Researcher: A lysine on a target helix offers a positive charge at this site on a fungal glucose 1-dehydrogenase. Our binder is a nanobody, numbered sequentially along its chain.

Target sequence: MASRRLQGKVSIVTGSSSGLGRAIALAYSREGAHVVCADLSAGARAVIEAETSANTDDLIRKQGGRAIFVQTDVTKADSWEVLVAAAVKEFGRIDVLVNNAGISYESKNPPRKIHDTPEEAWDISMAVNGKSVWLGCKYVIGQMLKQEPHSSGDRGWVINLSSIYGLVGSRIAPSYAASKGAVANLTRSLALDYAADRIHVNAINPGFIRTGMFADTISNIATRDSIDALHPFGGTGVPEDIAGAAVFLASGDASWVTGVNLPVDGGFTAQ

Starting nanobody: EVQLVESGGGVVQPGGSLRLSCVASRITKSLNDMAWYRQTPGNQRDWLATILSEGYKVYADSVKGRFTVSRDNAKNTVYLQMNSLRPEDTALYYCRDIDTDYWGQGTLVTVSS

A model of the two together, with the target as the first chain:
């Protein structure tokens, strides 16, 4: 019988209807967490057929877990207030926040250097990838501080999805890279501020992972072979590769871990 | 190749409302990121709003609070709800598939008394 590494922890996962967020939510439930699935819609985008057969929260409940779905626009403060209130109403507390909702606007368009990049690329990239993480941390940490500590003695766990491109530069995607760099360093700053409160704040920096966002990249920016070659492991990852790191960072195995950016990238950033 | 057809344009009085539709056909997969533009004679096309395939929206300052973009993926359709229309909103309105850079033929909106 495998241990339930997140038993009873109440987790919010943004961007939960597809891709990495869906994989993280499902992995958290398998580890005994209760999951608040937060996304713009309960259904996945129709790019990945396996994701369209059941909504994430429905699948968790069918498998014997506890989950709810809360329609959430992560760019809006009001939406975060509703999300926190719904989580507390249903489960009584919040232990874990996974800030996963994100976009890659520039990967959906022909490659452009910054002087040809429309301001809307900056605005939407920063709103969805950057500001949303700041808002999530603000509202969810605020709630964690009101609660009795978790039975472990720690008060909370925040996992932010940055990117390899939050750590190293990305050609012809300047707004995306800036937004993920902001997440990478916000993580460090908040870890320092909340260490005394025993709130862990960490980031995961994925390489290229086979999701809807990856499909957009192949269509518009780079060949599959060229992307595969960038990862020393060869090929690209799958959402489950990231989910394992997200479980670890929310678990008791990460008891002395805070303020890190953890590459999960098949060696991409080690070279 | 995607084909885009706008509709819903017409003549409306100042302060009125119109809802534009953009129907995409010949799609091999789901509807992409979509945008609305407008153009007056002798001028460049002005960007108005973008709606991402994920559902996130961004608006030009000139239309914030008055225009709303939305999508219905089941119908491969994007909408532009235009409220509180002004004479300066008179223009030919286009939708654009951002990924493929295909444009519709446009639908005319005239705001006049």
């Amino acid at each position: 019988m495998a241990s339930r590494r997140l038993q009873g922890k109440v987790s919010i996962v943004t961007g939960s209807s597809s891709g990495l967020g869906r994989a993280i939510a499902l992995a958290y439930s398998r580890e005994g967490a209760h999951v608040v699935c937060a996304d713009l819609s309960a259904g996945a985008r129709a790019v990945i057929e396996a994701e369209t057969s059941a909504n994430t929260d429905d699948l968790i409940r069918k498998q014997g877990g506890r989950a709810i779905f809360v329609q959430t626009d992560v760019t809006k403060a009001d939406s975060w207030e509703v999300l926190v209130a719904a989580a507390v109403k249903e489960f009584g507390r919040i232990d874990v926040l996974v800030n996963n909702a994100g976009i890659s606007y520039e990967s959906k368009n022909p490659p452009r250097k910054i002087h040809d990049t429309p301001e809307e690329a900056w605005d939407i990239s920063m709103a969805v990838n950057g500001k949303s993480v700041w808002l999530g941390c603000k509202y969810v940490i605020g709630q964690m501080l009101k609660q009795e500590p978790h039975s472990s003695g720690d008060r909370g766990w925040v996992i932010n999805l940055s990117s390899i491109y939050g750590l190293v530069g990305s050609r012809i995607a300047p707004s995306y890279a800036a937004s993920k760099g902001a997440v990478a360093n916000l993580t460090r700053s908040l870890a320092l501020d909340y260490a005394a409160d025993r709130i862990h704040v960490n980031a995961i920096n994925p390489g290229f992972i086979r999701t809807g966002m990856f499909a957009d990249t192949i269509s518009n920016i780079a060949t599959r072979d060229s992307i595969d070659a960038l990862h020393p492991f060869g090929g690209t990852g799958v959402p489950e590769d990231i989910a394992g790191a997200a479980v670890f960072l929310a678990s008791g195995d990460a008891s002395w871990v805070t303020g890190v950016n953890l590459p999960v990238d098949g060696g991409f950033t080690a070279q | 190749e995607v084909q885009l057809v706008e509709s819903g344009g017409g003549v409306v009085q100042p302060g009125g409302s119109l809802r534009l539709s953009c129907v995409a056909s010949r799609i091999t997969k789901s509807l992409n990121d979509m945008a609305w533009y407008r153009q007056t004679p002798g001028n460049q096309r002005d960007w108005l709003a973008t709606i991402l395939s994920e559902g996130y929206k961004v608006y030009a300052d000139s239309v914030k609070g008055r225009f709303t973009v939305s999508r219905d993926n089941a119908k491969n359709t994007v909408y532009l709800q235009m409220n509180s229309l002004r004479p300066e909103d008179t223009a030919l309105y286009y939708c654009r598939d951002i990924d493929t850079d295909y444009w519709g033929q446009g639908t005319l909106v005239t705001v006049s008394s």

Modeller: That lysine is Lys108, which forms salt bridges with nanobody Asp33 and Glu54. The target also presents Arg45, Glu120 and hydrophobic residues including Ile103, Tyr105 and Ile124. All structures and binding effects here are computed, and none is measured.

Researcher: Is Ser30Asp, in CDR1, a downgrade from the parent sequence?

Modeller: No, it is predicted to be a lateral move. Serine grazes target Val47, and aspartate grazes Ala46. Nanobody Ser53 and Glu54 lose their bonds to target Arg45, while Asp99 moves away from the like-charged target Asp216. These changes may offset each other. We keep serine.

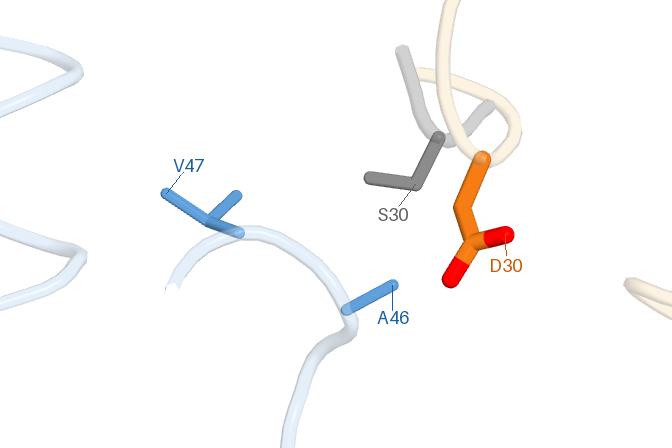
Ser30Asp near Ala46 and Val47, with the old side chain gray, the new one orange and target residues blue. Only one of the repeated predictions is pictured each time, with dashes for its possible hydrogen bonds; the description keeps to bonds found in a majority of the models.

Researcher: True or false: Leu52Asp, in CDR2, strengthens binding.

Modeller: False; predicted binding weakens. Leucine packs against target Ile103 and Tyr105, whereas the variant has no reliable pose. A charge is probably costly on this hydrophobic patch.

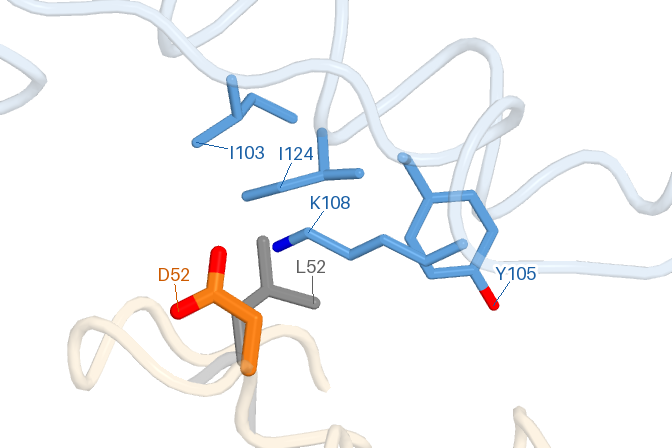
Leu52Asp, overlaid on the parent pose, with target Ile103, Tyr105, Lys108 and Ile124.

Researcher: Is Ser53Thr, also in CDR2, better, worse or the same?

Modeller: About the same, by prediction. Serine hydrogen-bonds to target Arg45, and threonine to Lys108 instead. Either small hydroxyl side chain seems able to find a partner. Serine stays.

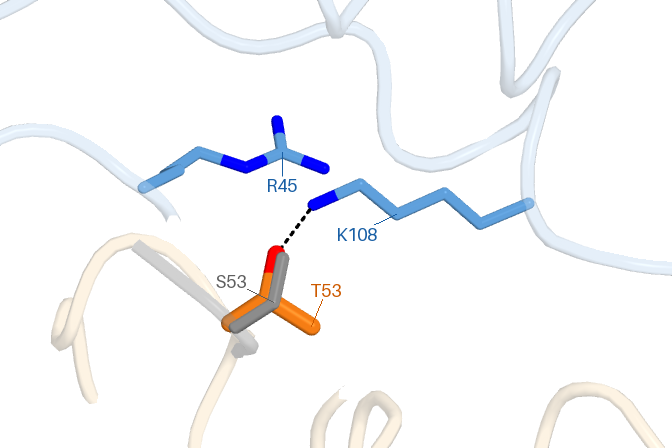
Ser53Thr with target Arg45 and Lys108.

Researcher: Is Asp33Glu, in CDR1, a gain or a loss?

Modeller: A predicted loss. Aspartate rests against target Lys108 and pairs with its charge, but with glutamate the complex is uncertain. Since the charge is unchanged, the extra length may be the problem.

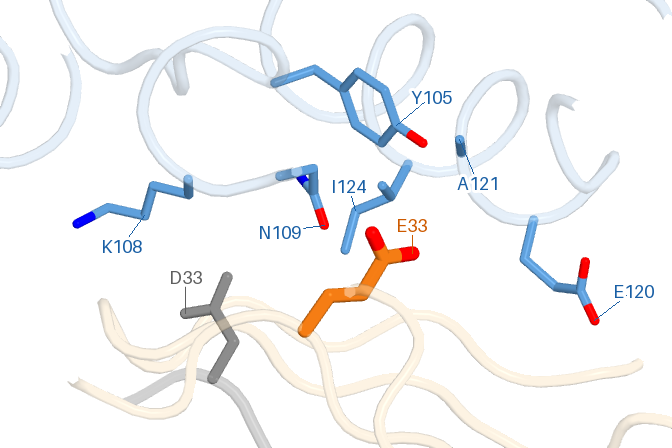
Asp33Glu with target Tyr105, Lys108 and Glu120.

Researcher: Asp99Asn, in CDR3, would impair recognition. True?

Modeller: Not true; predicted recognition improves. Aspartate packs on target Lys108 but lies near the negative Asp216. Asparagine keeps the packing and hydrogen-bonds to the Lys108 backbone. That bond and relief from repulsion plausibly outweigh nanobody Ser53 losing its bond to Arg45. This becomes the parent sequence.

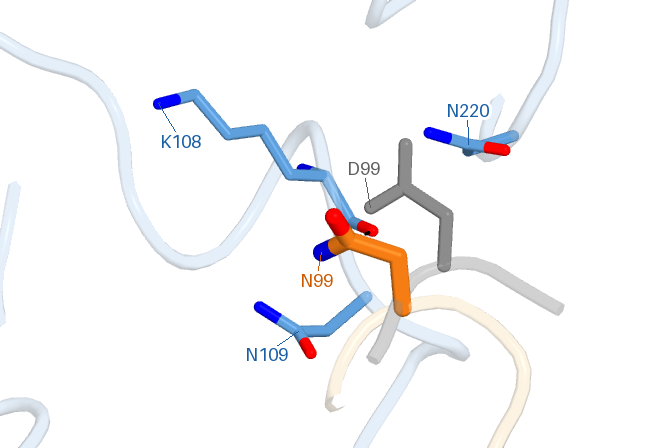
Asp99Asn with target Lys108, Asn109 and Asn220.

Researcher: Is Ile98Trp, next door in CDR3, a downgrade?

Modeller: Yes, a predicted downgrade. Isoleucine only brushes target Tyr105, Asn109 and Glu120, while tryptophan packs against Tyr105, Pro118 and Glu120. Nanobody Asn32 gains a hydrogen bond to the Lys108 backbone, but Leu52 loses its packing on Tyr105, and Asn99 on Lys108. The large ring seems to displace its neighbours.

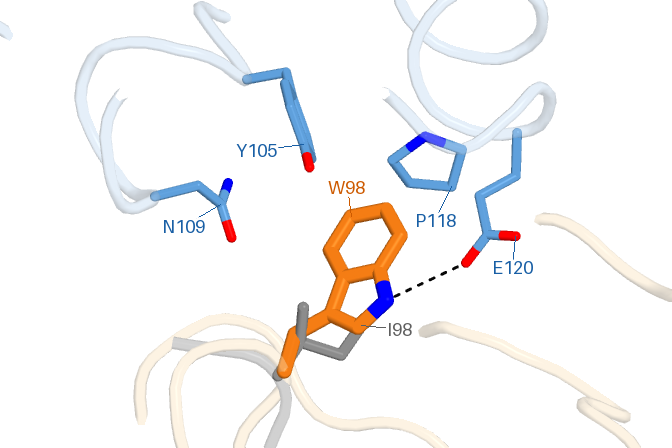
Ile98Trp with target Tyr105, Pro118 and Glu120.

Researcher: True or false: Tyr56Ile, in CDR2, strengthens binding.

Modeller: False; predicted binding is far weaker. Tyrosine nestles among target Leu40, Asp73, Val74, Thr75, Ile103 and Val128. The variant has no dependable placement, probably because isoleucine cannot span what the aromatic ring covers.

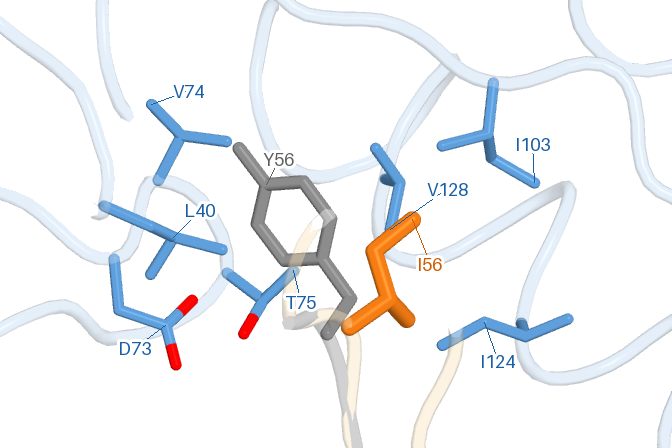
Tyr56Ile, overlaid on the parent pose, with target Leu40, Asp73, Val74, Thr75, Ile103 and Val128.

Researcher: Is Ile98Val better, worse or the same?

Modeller: Better, by prediction. Valine still lightly touches target Tyr105 and Asn109 but clears Glu120. A smaller hydrophobic group may fit more easily, though such faint contacts explain little. Valine joins Asn99 in the parent sequence.

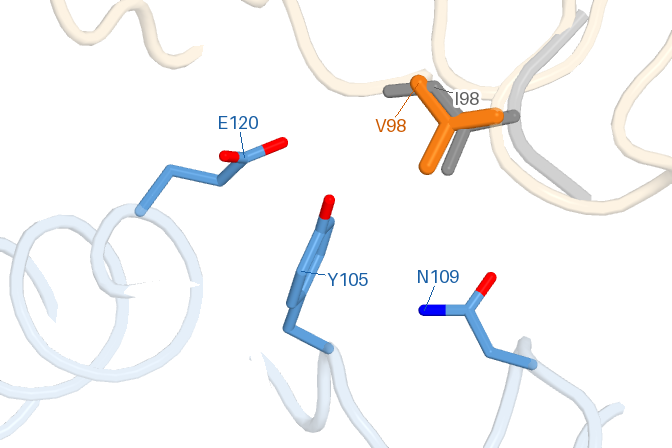
Ile98Val with target Tyr105, Asn109 and Glu120.

Researcher: Is Asp101Asn, in CDR3, a gain or a loss?

Modeller: A large predicted loss. Aspartate has no consistent target contact, yet the variant's pose is unreliable. The contacts do not explain this; the charge might help shape the loop.

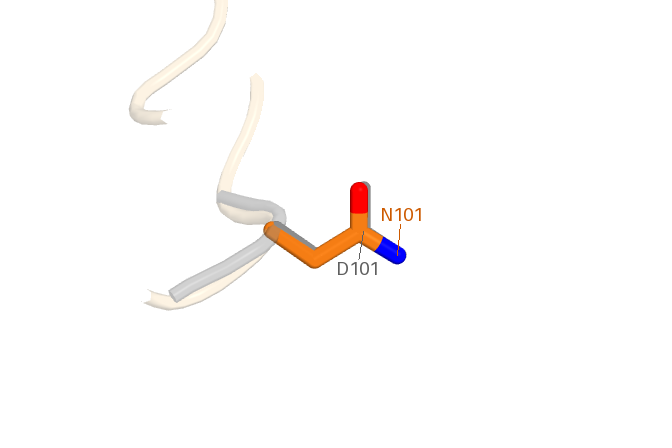
Asp101Asn, overlaid on the parent pose, with no target residue close enough to draw.

Researcher: Lys57Ile, in CDR2, would impair recognition. True?

Modeller: Not true; predicted recognition improves greatly. Lysine skims target Ile124, and isoleucine makes no lasting contact. In the nanobody framework, however, Tyr37 gains a hydrogen bond to target Glu120, and Trp47 gains packing on Asp123 and Ile124. The benefit looks indirect, perhaps from the nanobody settling differently against that helix. Ile57 is carried forward.

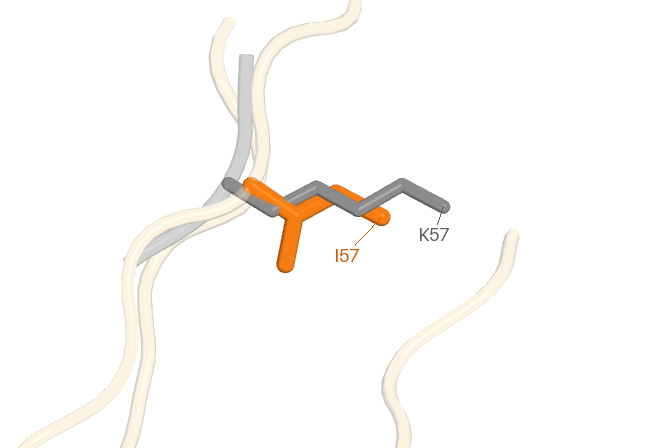
Lys57Ile, with no target residue close enough to draw.

Researcher: Is Gly55Leu, in CDR2, a downgrade from this parent sequence?

Modeller: Yes, a severe one by prediction. Glycine just reaches target Leu40, and leucine leaves no credible pose. There may be no room for a side chain, or the loop may need glycine's backbone freedom.

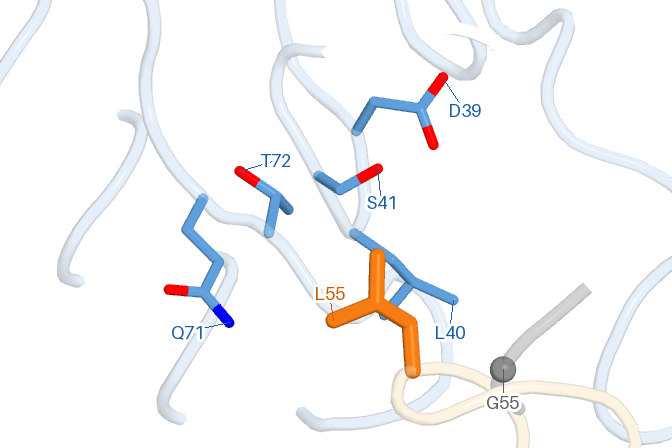
Gly55Leu, overlaid on the parent pose, with target Asp39, Leu40 and Ser41.

Researcher: True or false: Val98Asn strengthens binding.

Modeller: False; predicted binding falls sharply. In the current parent, valine packs on target Tyr105. Asparagine instead leans on and hydrogen-bonds to Asn109. Nanobody Trp47 and Thr50 take over hydrogen bonding to Glu120 from Tyr37, and Trp47 loses its packing on Asp123 and Ile124. Together with the tryptophan result, this suggests that position 98 suits something small and nonpolar.

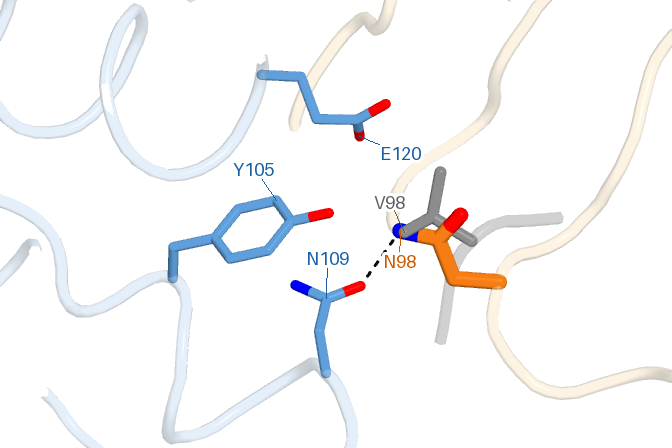
Val98Asn with target Tyr105, Asn109 and Glu120.

Researcher: Is Leu52Tyr better, worse or the same?

Modeller: Much worse, by prediction. Leucine now packs against target Ile103, Tyr105 and Ile124, while tyrosine yields no trustworthy pose. With aspartate also unfavorable, this spot seems to need both hydrophobicity and moderate size.

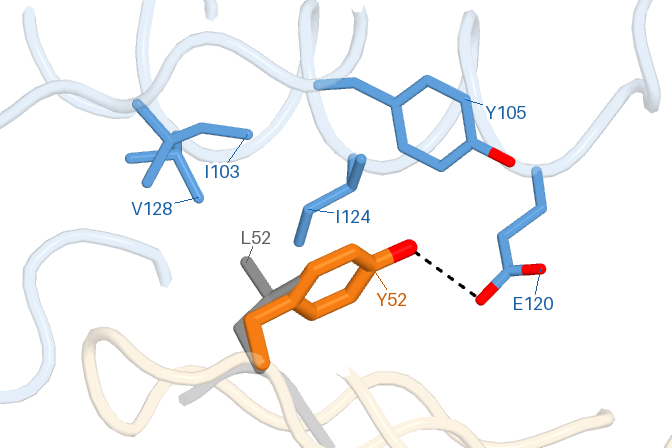
Leu52Tyr with target Ile103, Tyr105 and Ile124.

Researcher: Is Thr50Ile, in CDR2, a gain or a loss?

Modeller: A heavy predicted loss. Threonine packs on target Ile124, but isoleucine lies against Glu120. Nanobody Arg96 gains a salt bridge to Glu120, yet Trp47 loses its packing on Ile124, Leu52 on Tyr105, and Glu54 on Ile103. The added bulk probably disturbs the fit across the hydrophobic patch.

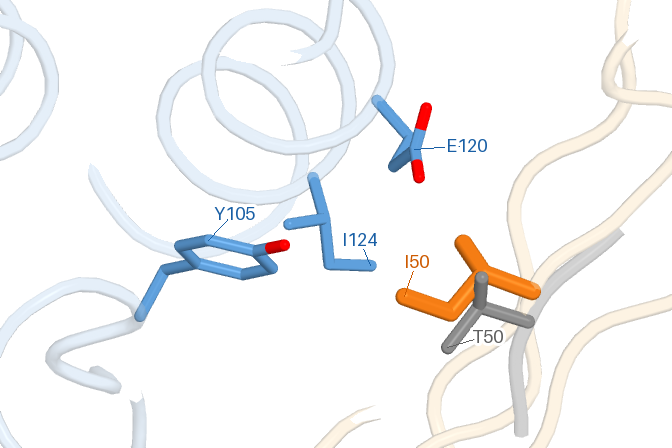
Thr50Ile with target Tyr105, Glu120 and Ile124.

Researcher: Glu54Ile, in CDR2, would impair recognition. True?

Modeller: True, recognition is predicted to suffer. Both side chains pack on target Arg45 and Ile103, but only glutamate forms salt bridges with Arg45 and Lys108, which likely explains the difference. Nanobody Tyr56 also loses its packing on Ile103, and Asn99 trades a hydrogen bond to Asn109 for packing on Lys108.

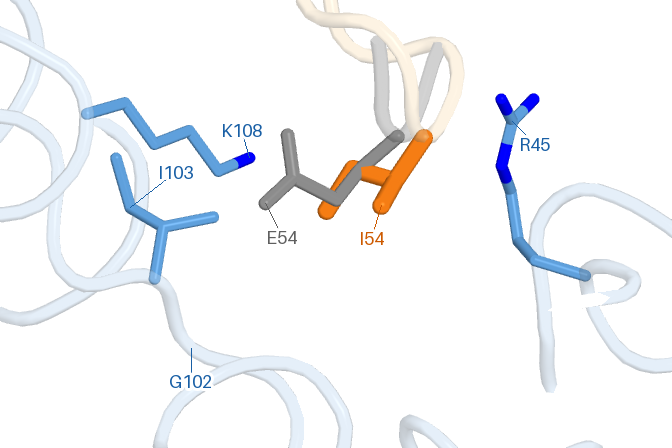
Glu54Ile with target Arg45, Ile103 and Lys108.

Researcher: Is Asn99Tyr a downgrade?

Modeller: Yes, a predicted downgrade. Asparagine hydrogen-bonds to target Asn109. Tyrosine instead packs on Lys108 and Asn220, with a hydrogen bond between its backbone and that of Lys108. Nanobody Asp101 also gains a salt bridge to target Arg112. These added contacts do not explain the decline, though a compact neutral amide may suit this spot better than a ring or a charge.

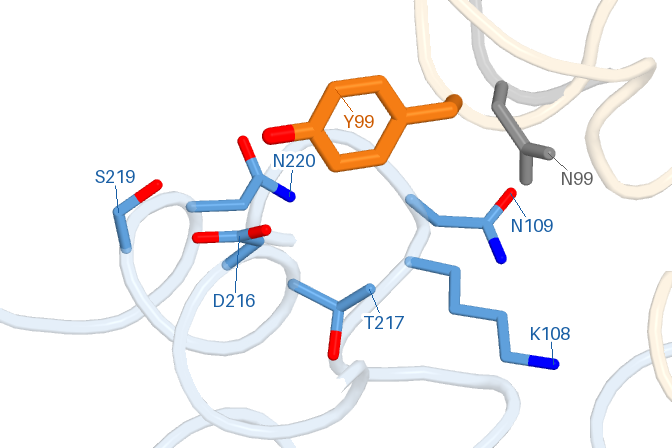
Asn99Tyr with target Lys108, Asn109 and Asn220.

Researcher: Which design is best overall?

Modeller: The one carrying Lys57Ile, Ile98Val and Asp99Asn. Its predicted binding is far better than the starting nanobody's, and its interface is modelled with confidence.

Final nanobody: EVQLVESGGGVVQPGGSLRLSCVASRITKSLNDMAWYRQTPGNQRDWLATILSEGYIVYADSVKGRFTVSRDNAKNTVYLQMNSLRPEDTALYYCRDVNTDYWGQGTLVTVSS

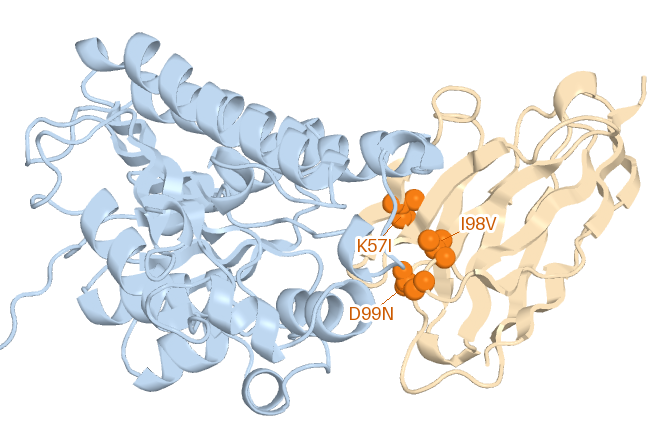
The final complex, with the target pale blue, the nanobody pale orange and the mutated side chains as orange spheres.

Researcher: What does this target want from a binder?

Modeller: The predictions favor a closely fitted CDR2: aromatic Tyr56 among target Leu40, Val74 and Val128, medium-sized hydrophobic Leu52 against Ile103, Tyr105 and Ile124, compact Thr50 on Ile124, and glycine at 55. The target's positive charges call for acids, with the short Asp33 meeting Lys108 and Glu54 meeting both Lys108 and Arg45. Binder position 53 accepts serine or threonine.

In CDR3, they favor small nonpolar Val98 against target Tyr105 and neutral Asn99 beside Asn109. Binder Ile57 and Asp101 appear to help indirectly, and the best design has framework Tyr37 and Trp47 engaging the target helix that bears Glu120 and Ile124.

They argue against extra bulk at binder positions 33, 50, 52, 55, 98 and 99, an acid at 52 or 99, a polar amide at 98, and giving up the ring at 56 or the charge at 54 or 101. New contacts do not guarantee better predicted binding, especially when they cost existing hydrophobic packing.